The binder covers a mostly helical face of a DUF6922 domain-containing protein from Clostridia. Aromatic and aliphatic side chains fill the middle of this surface, with a short loop of exposed backbone on one side and several charged residues around the rim. The binder is a 75-residue minibinder with three helices. All structures and binding outcomes here are in silico predictions, not measurements.

Target sequence: MKLPEDFKILFKNYNFEMLDTEKHKELIIKTVLANGNWEHIEKLFTFYSSNEIKDVFLKDFYGARELPIPTIYLWGSIFLDEKEYWEYRNMRSKMNLVEKWKQTRKIHK

Starting binder: MTKAEEIEARLKLFYKVAAEHKSNIITLIERLANGDDDDKDEIAKELSEYIYSYNQIQSIIPEKKPIKLSSIVLN

Computed backbone of the complex, before any changes:
């Protein structure tokens, strides 16, 4: 199935007419979660079940983490168990401190 | 655990995420304005990511737009 025209702005770097809701499901879901407005989000949940959207989010979260950090913070608060969500947030805070320390020190190997 | 208790817990998380996103937006604007960073393009990209996400949050928070959280979470 083709996407409605109001989604075209989200896919400027693609041939929008070739996007297919079945073939490009993961691309469409991730792009809309990251860059969509609320009307895009509402329509996304009419194209896919909430379980389908959740599964795509979780696959990214436990895999390559291509989604932007603020997107993960928001949609993680919806889709992740609260314990898993705060474990992730705490890990991110510790990693930021380590990167800050590395910037102030010249460490080879 | 009731639907009302689950919705209330998620609203608390949304308010916290909204406050954090707003704080990060302010910090990123200040970094761009100061002009000291080598990575202005990366800062601008990060800022846009927070703005997109913050706008979604603002649509979910009942104070600005009454949206039932249950339509997203409990489907």
């Amino acid at each position: 199935m083709k996407l409605p025209e109001d989604f075209k702005i989200l896919f400027k770097n693609y041939n929008f007419e070739m996007l297919d809701t079945e073939k490009h499901k993961e691309l469409i879901i991730k792009t809309v979660l990251a860059n969509g407005n609320w009307e895009h989000i509402e329509k996304l949940f009419t194209f896919y079940s909430s379980n389908e959207i959740k599964d795509v989010f979780l696959k990214d979260f436990y895999g390559a983490r291509e989604l932007p950090i603020p997107t993960i913070y928001l949609w993680g608060s919806i889709f992740l168990d609260e314990k898993e969500y705060w474990e992730y947030r705490n890990m991110r805070s510790k990693m930021n401190l380590v990167e800050k320390w590395k910037q102030t020190r010249k460490i080879h190997k | 655990m009731t639907k009302a208790e689950e919705i209330e817990a998620r609203l608390k998380l949304f308010y916290k995420v909204a406050a954090e996103h707003k704080s990060n937006i302010i910090t990123l604007i200040e970094r761009l304005a100061n002009g000291d960073d080598d990575d202005k393009d990366e800062i601008a990209k990060e800022l846009s990511e927070y703005i997109y996400s913050y706008n979604q949050i603002q649509s979910i928070i009942p104070e600005k737009k009454p949206i039932k959280l249950s339509s997203i979470v409990l489907n």

At the start, binder helix 1 runs along the target from P70 to R89, setting F14 against target L74 and I78. Helix 2 reaches from target P68 to the loop around G36, and helix 3 touches target W38 and F45. Each trial mutates the parent sequence, meaning the best binder so far.

Trial 1. L13I makes predicted binding much stronger. In helix 1, L13 rests on target S77 and W86; isoleucine keeps both and adds Y85. Moving the branch closer to the backbone may fit this aromatic patch better at no cost in hydrophobicity. In helix 3, V73 picks up target I78 while I67 leaves target W38. L13I enters the parent sequence.

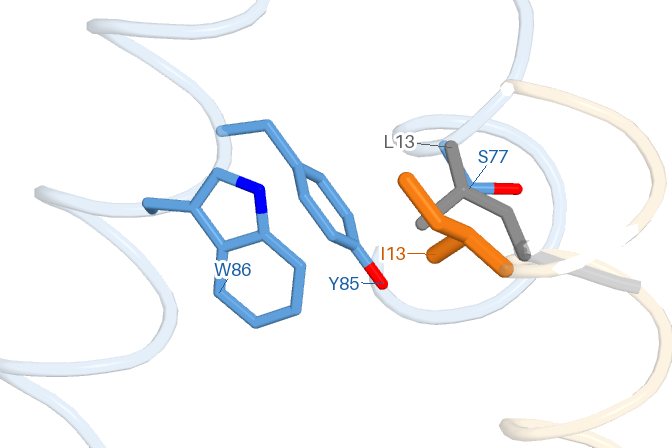
L13I beside target S77, Y85 and W86, with the old side chain gray, the new one orange and target residues blue. Here and below, any dashes link polar atoms that lie close in one sampled model; some don't hold up in repeat predictions, and the text doesn't count them.

Trial 2. Bottom line on R10I, I13F and I60M: far poorer predicted binding. The parent's R10 hydrogen-bonds to the target backbone at S77, I78 and L80, which an isoleucine side chain cannot do. The binder adopts a different pose, with I10 against target W38, F45, W75 and I78. F13 sits on target S77 and I78, away from the aromatic patch, and position 60 moves its packing from target W38 to A34 and N35. Losing the arginine anchor may drive the shift, though no mutation is isolated. The parent stays.

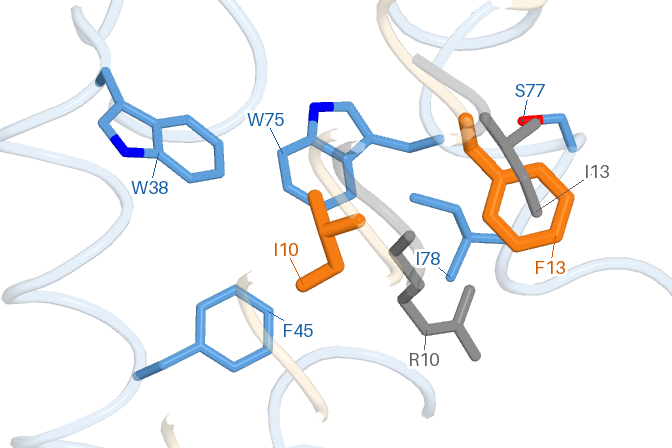
R10I and I13F with target W38, F45, W75, S77 and I78, the old binder laid onto the new pose.

Trial 3. Scored F14Y, S53V and Q56L. Verdict: a large predicted loss. Q56, in helix 2, hydrogen-bonds to target W75 and the backbone of V32, L33 and G36. Leucine lies against target N37, W38 and I41 but has no amide to satisfy those partners, a plausible cost. Y14 also loses the contact F14 makes with target W75. V53 adds target L74, and binder Y52 gains a hydrogen bond to the G36 backbone, evidently too little to compensate.

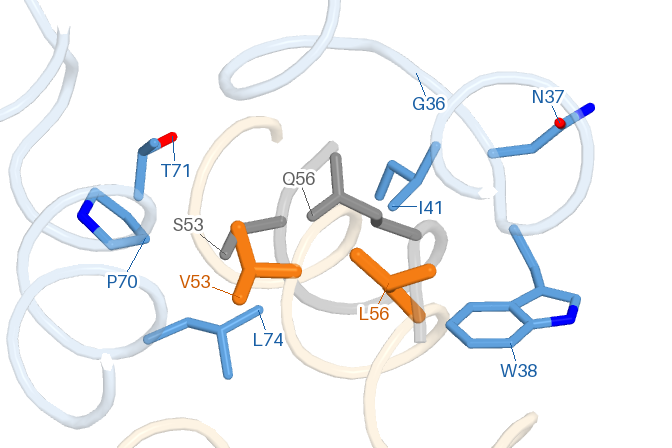
Q56L and S53V among target G36, N37, W38, I41, P70 and L74.

Trial 4. Against the parent sequence, Y52T likely loses on predicted binding. Tyrosine and threonine both touch target N35 from helix 2, and binder K68 gains a contact with target W38, so the contacts do not explain the drop. Perhaps the broad ring covers N35 better than a short, branched side chain.

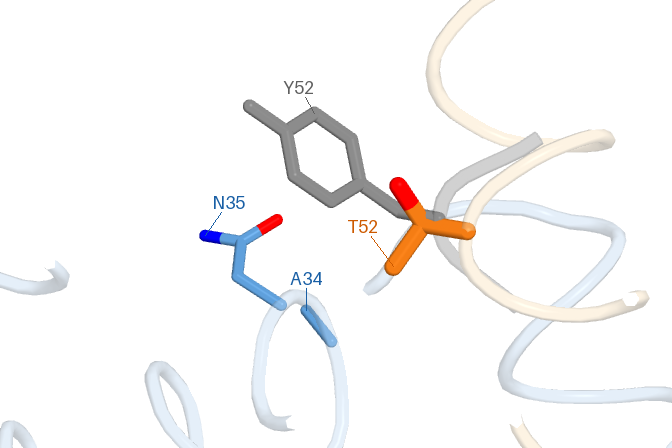
Y52T next to target A34 and N35.

Trial 5. If S53A were made, binding is predicted to be severely compromised. The parent's S53 sits against target P70 in the middle of helix 2, whereas the variant cannot be placed reliably. Serine hydrogen-bonds to the P70 backbone in the starting design, so the missing hydroxyl may matter, although that bond is not seen in the current parent.

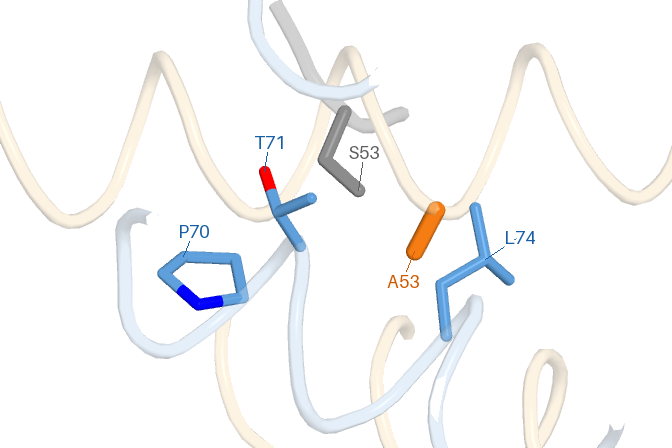
S53A laid onto the parent's pose, near target P70, T71 and L74.

Trial 6. Variant Q56W is predicted to be strongly affinity-lowering. No dependable pose emerges, so there are no new contacts to read. Glutamine's slim amide both donates and accepts hydrogen bonds between the target loop and W75. A rigid indole probably crowds this site and cannot reproduce the network.

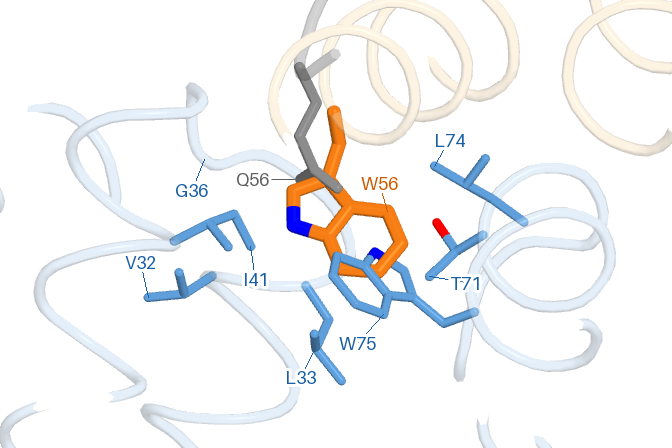
Q56W laid onto the parent's pose, with target V32, L33, G36, I41, L74 and W75.

Trial 7. Combining I13F, E20D and Q56L makes predicted binding much weaker. The variant's placement is uncertain. In the parent, E20 of helix 1 forms a salt bridge with target R89, and aspartate offers the same charge with less reach. Phenylalanine adds bulk near target Y85 and W86, and leucine again removes the amide at binder position 56. Any of these could contribute.

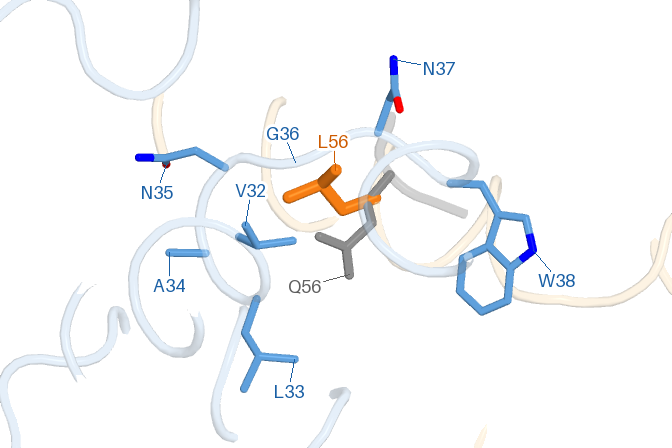
Q56L laid onto the parent's pose, beside target V32 through W38.

Trial 8. Bottom line on F14T, Y50T and Q56N: much poorer computed binding. The complex has no convincing arrangement. The threonines remove rings that cover target L74, W75 and I78 (from F14) and target P70 (from Y50). Asparagine keeps an amide but is a methylene shorter and may fall short of the target loop. Its effect cannot be separated from the loss of the rings.

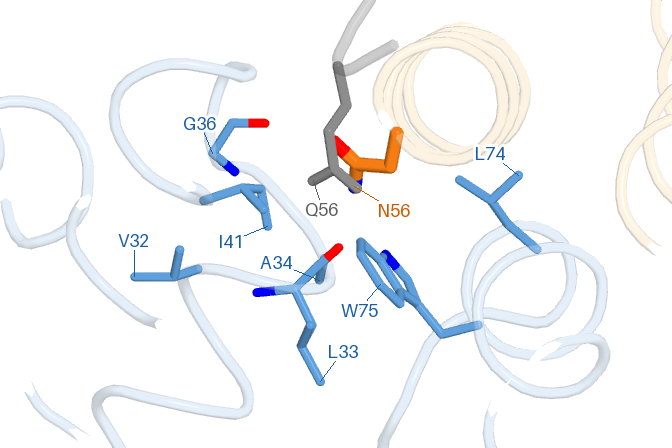
Q56N laid onto the parent's pose, with target V32, L33, G36, I41, L74 and W75.

Trial 9. Scored H21S. Verdict: a large predicted loss. From helix 1, H21 hydrogen-bonds to the backbone of target P70 and leans on P70 and Y73. The serine variant yields no trustworthy pose. Serine is polar too, but probably lacks the reach for that bond, and it has no ring to lay against the target.

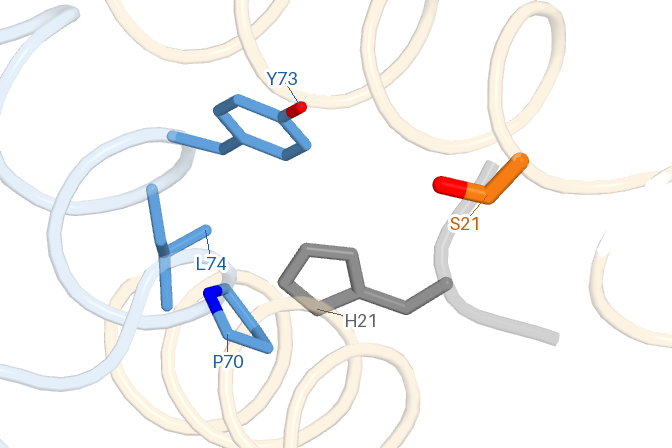
H21S laid onto the parent's pose, near target P70, Y73 and L74.

Trial 10. Against the parent sequence, Y50L is expected to lose heavily on binding. Y50 of helix 2 rests on target P70, and with leucine the binding mode becomes unclear. Aromatic faces pack well against proline rings, which suggests that hydrophobicity alone is not enough here.

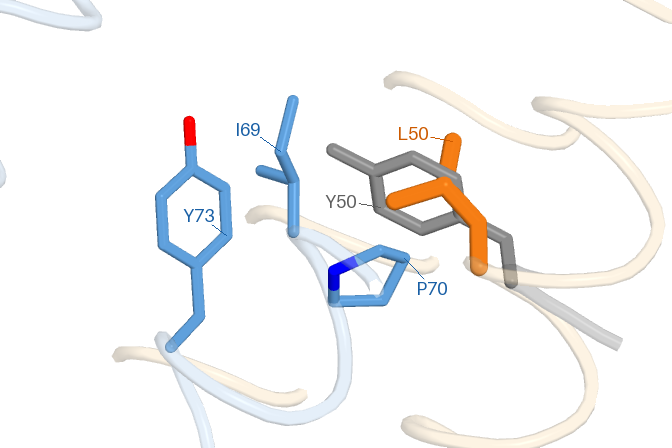
Y50L laid onto the parent's pose, near target I69, P70 and Y73.

Trial 11. If F14K were made, modelled binding would be badly compromised. F14 covers target L74, W75 and I78, while lysine holds no lasting contact. A charged amine is costly to bury on such a nonpolar patch, which likely accounts for this. The effect reaches helix 3, where I72 loses target F45 and V73 loses target I78. The parent sequence still carries only L13I.

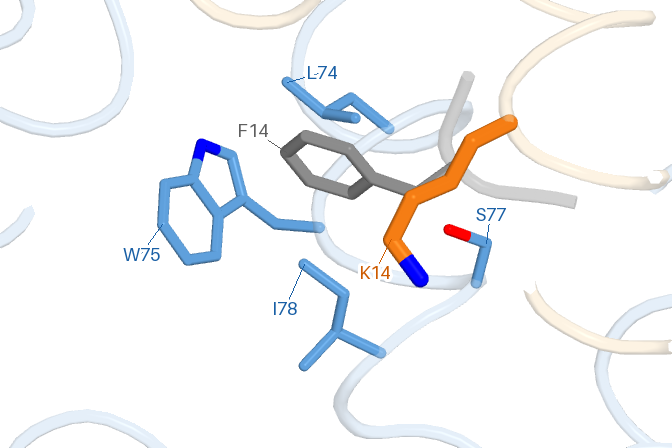
F14K facing target L74, W75, S77 and I78.

Trial 12. The variant with A18K, E63S and S70L is predicted to be affinity-enhancing. None of the original residues holds a steady target contact, and neither does K18 in helix 1 or S63 in the loop. L70, in helix 3, now reaches target I78. Elsewhere, binder R10 trades its backbone hydrogen bond at target S77 for one at F79 and rests against L80, I13 gains target E82, and H21 loses target Y73. Extra nonpolar cover from leucine is a reasonable explanation, but S70L is not tested alone. All three mutations enter the parent sequence.

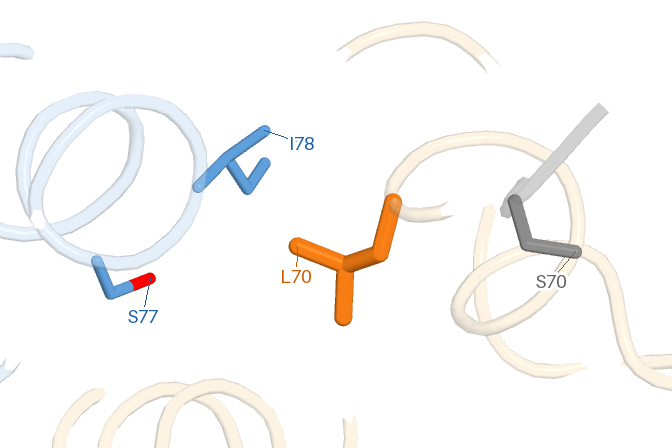
S70L beside target S77 and I78.

Trial 13. Together, K3L, A9S and K68D make predicted binding much weaker. K3 and A9, in helix 1, have no regular target partner, but K68 in helix 3 forms a salt bridge with target E42. Aspartate would put like charges together there. That is only a candidate cause, since the mutations come as a set and the pose is unresolved.

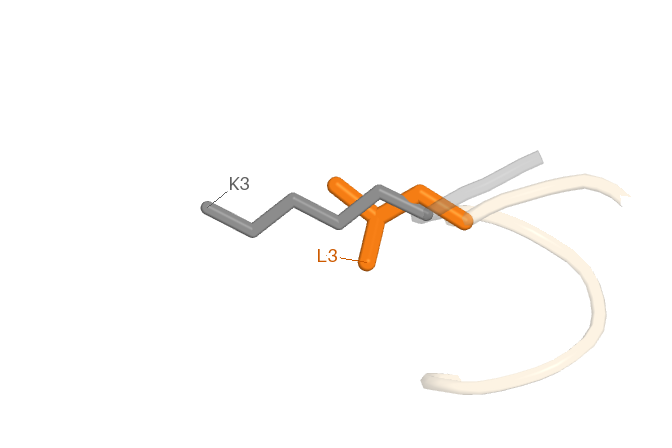
K3L laid onto the parent's pose, with no target residue close enough to draw.

Trial 14. Bottom line on I29T, Y52T and K68D: poorer predicted binding. Position 29 in helix 1 stays off the interface, T52 still touches target N35, and D68 gives up the salt bridge to target E42. Binder R10 loses target F79 and L80, and I60 loses target I41, while I13 and H21 regain target W86 and Y73, respectively. Y52T is already unfavorable alone in trial 4, so the charge reversal cannot take all the blame.

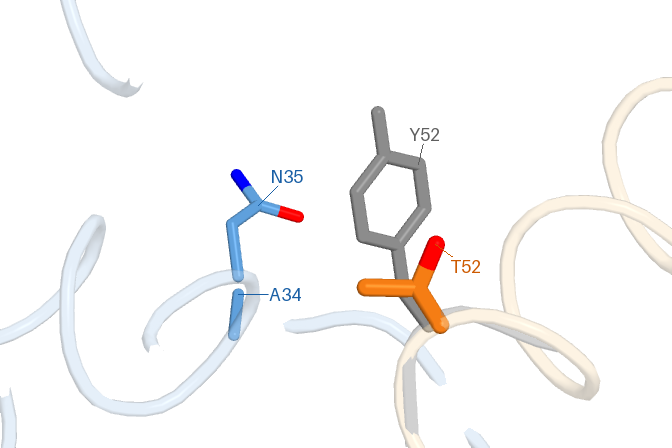
Y52T near target A34 and N35, the old binder laid onto the new pose.

Trial 15. Scored I13L, K16W and I60W. Verdict: a large computed loss. No reliable complex is obtained. I13L undoes the favorable mutation of trial 1. In the parent, K16 lies along target W86, and I60, in helix 2, fits against target W38 and I41. Tryptophan may be too bulky at either site, but the individual costs are unknown.

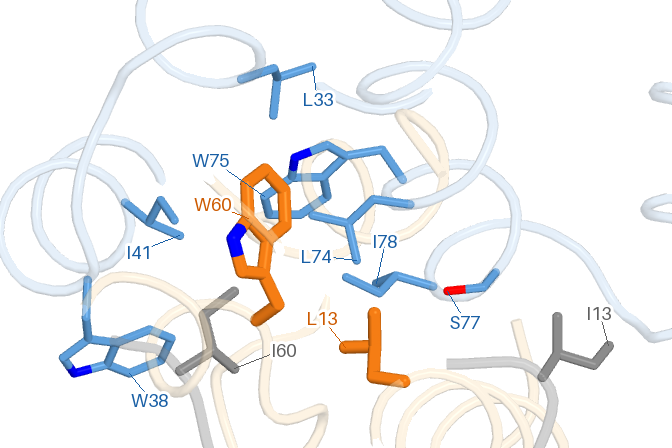
I13L and I60W laid onto the parent's pose, with target L33, W38, I41, L74, W75, S77 and I78.

Trial 16. Against the parent sequence, A9S likely loses on modelled binding. A9 has no steady partner, and serine only grazes target E82. Binder R10 loses target F79 and L80, and F14 loses target I78, although I13 and H21 recover target W86 and Y73. Serine favors helices less than alanine does, so it may unsettle helix 1 beside the arginine anchor.

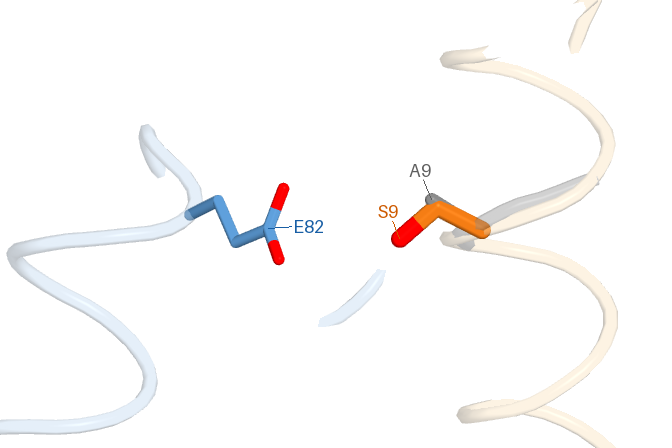
A9S near target E82, the old binder laid onto the new pose.

Trial 17. If S23A were made, predicted binding would be compromised. Neither serine nor alanine engages the target consistently from this helix 1 position, and the contacts offer no explanation. The parent stays.

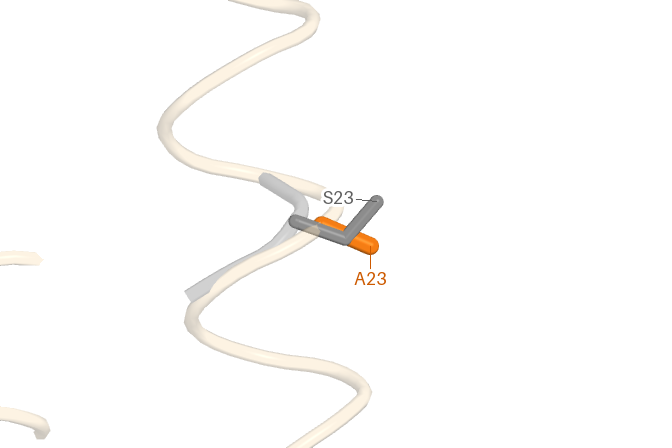
S23A, with no target residue close enough to draw.

The best design overall is the one from trial 12, carrying L13I, A18K, E63S and S70L. Its predicted binding is far better than the start's, and its interface is modelled with confidence.

Final binder: MTKAEEIEARLKIFYKVKAEHKSNIITLIERLANGDDDDKDEIAKELSEYIYSYNQIQSIIPSKKPIKLLSIVLN

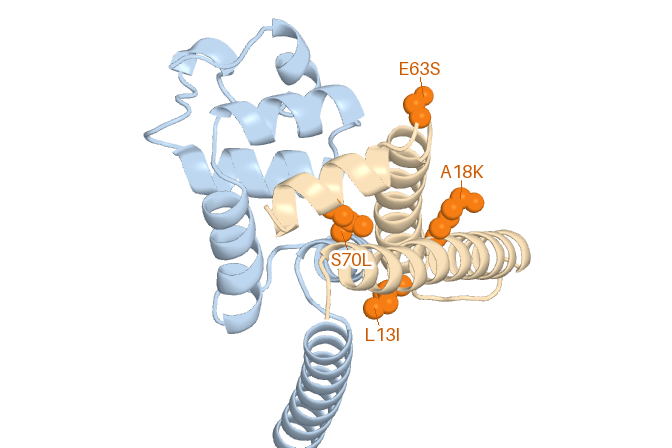
The final complex, with the target pale blue, the binder pale orange and side chains that differ from the start as orange spheres.

The predictions favor a binder that covers the target's nonpolar center and secures the edges with polar side chains. Binder F14, V17 and I57 cover target L74, and I60 meets target W38 and I41. From helix 3, L69, L70, I72 and V73 spread over the patch formed by target F45, W75, I78 and F79. Isoleucine is preferred to leucine at binder position 13, beside target Y85. Around target P70, the favored set is a hydrogen-bonding ring at H21, an aromatic at Y50 and a small hydroxyl at S53, while Y52 supplies a ring for target N35.

The main polar anchors in the models read the target's backbone: Q56 at V32, L33 and G36, and R10 at I78, F79 and L80. At the rim, binder E20 and K68 pair with target R89 and E42. The predictions disfavor a lysine at position 14, a bulky ring at 56, and replacing the rings at 21, 50 or 52 with smaller side chains. Combinations that remove a polar anchor, enlarge I60 or reverse the charge of K68 also fare poorly. Even binder A9 and S23, which have no steady target contact, are favored over the conservative replacements tried.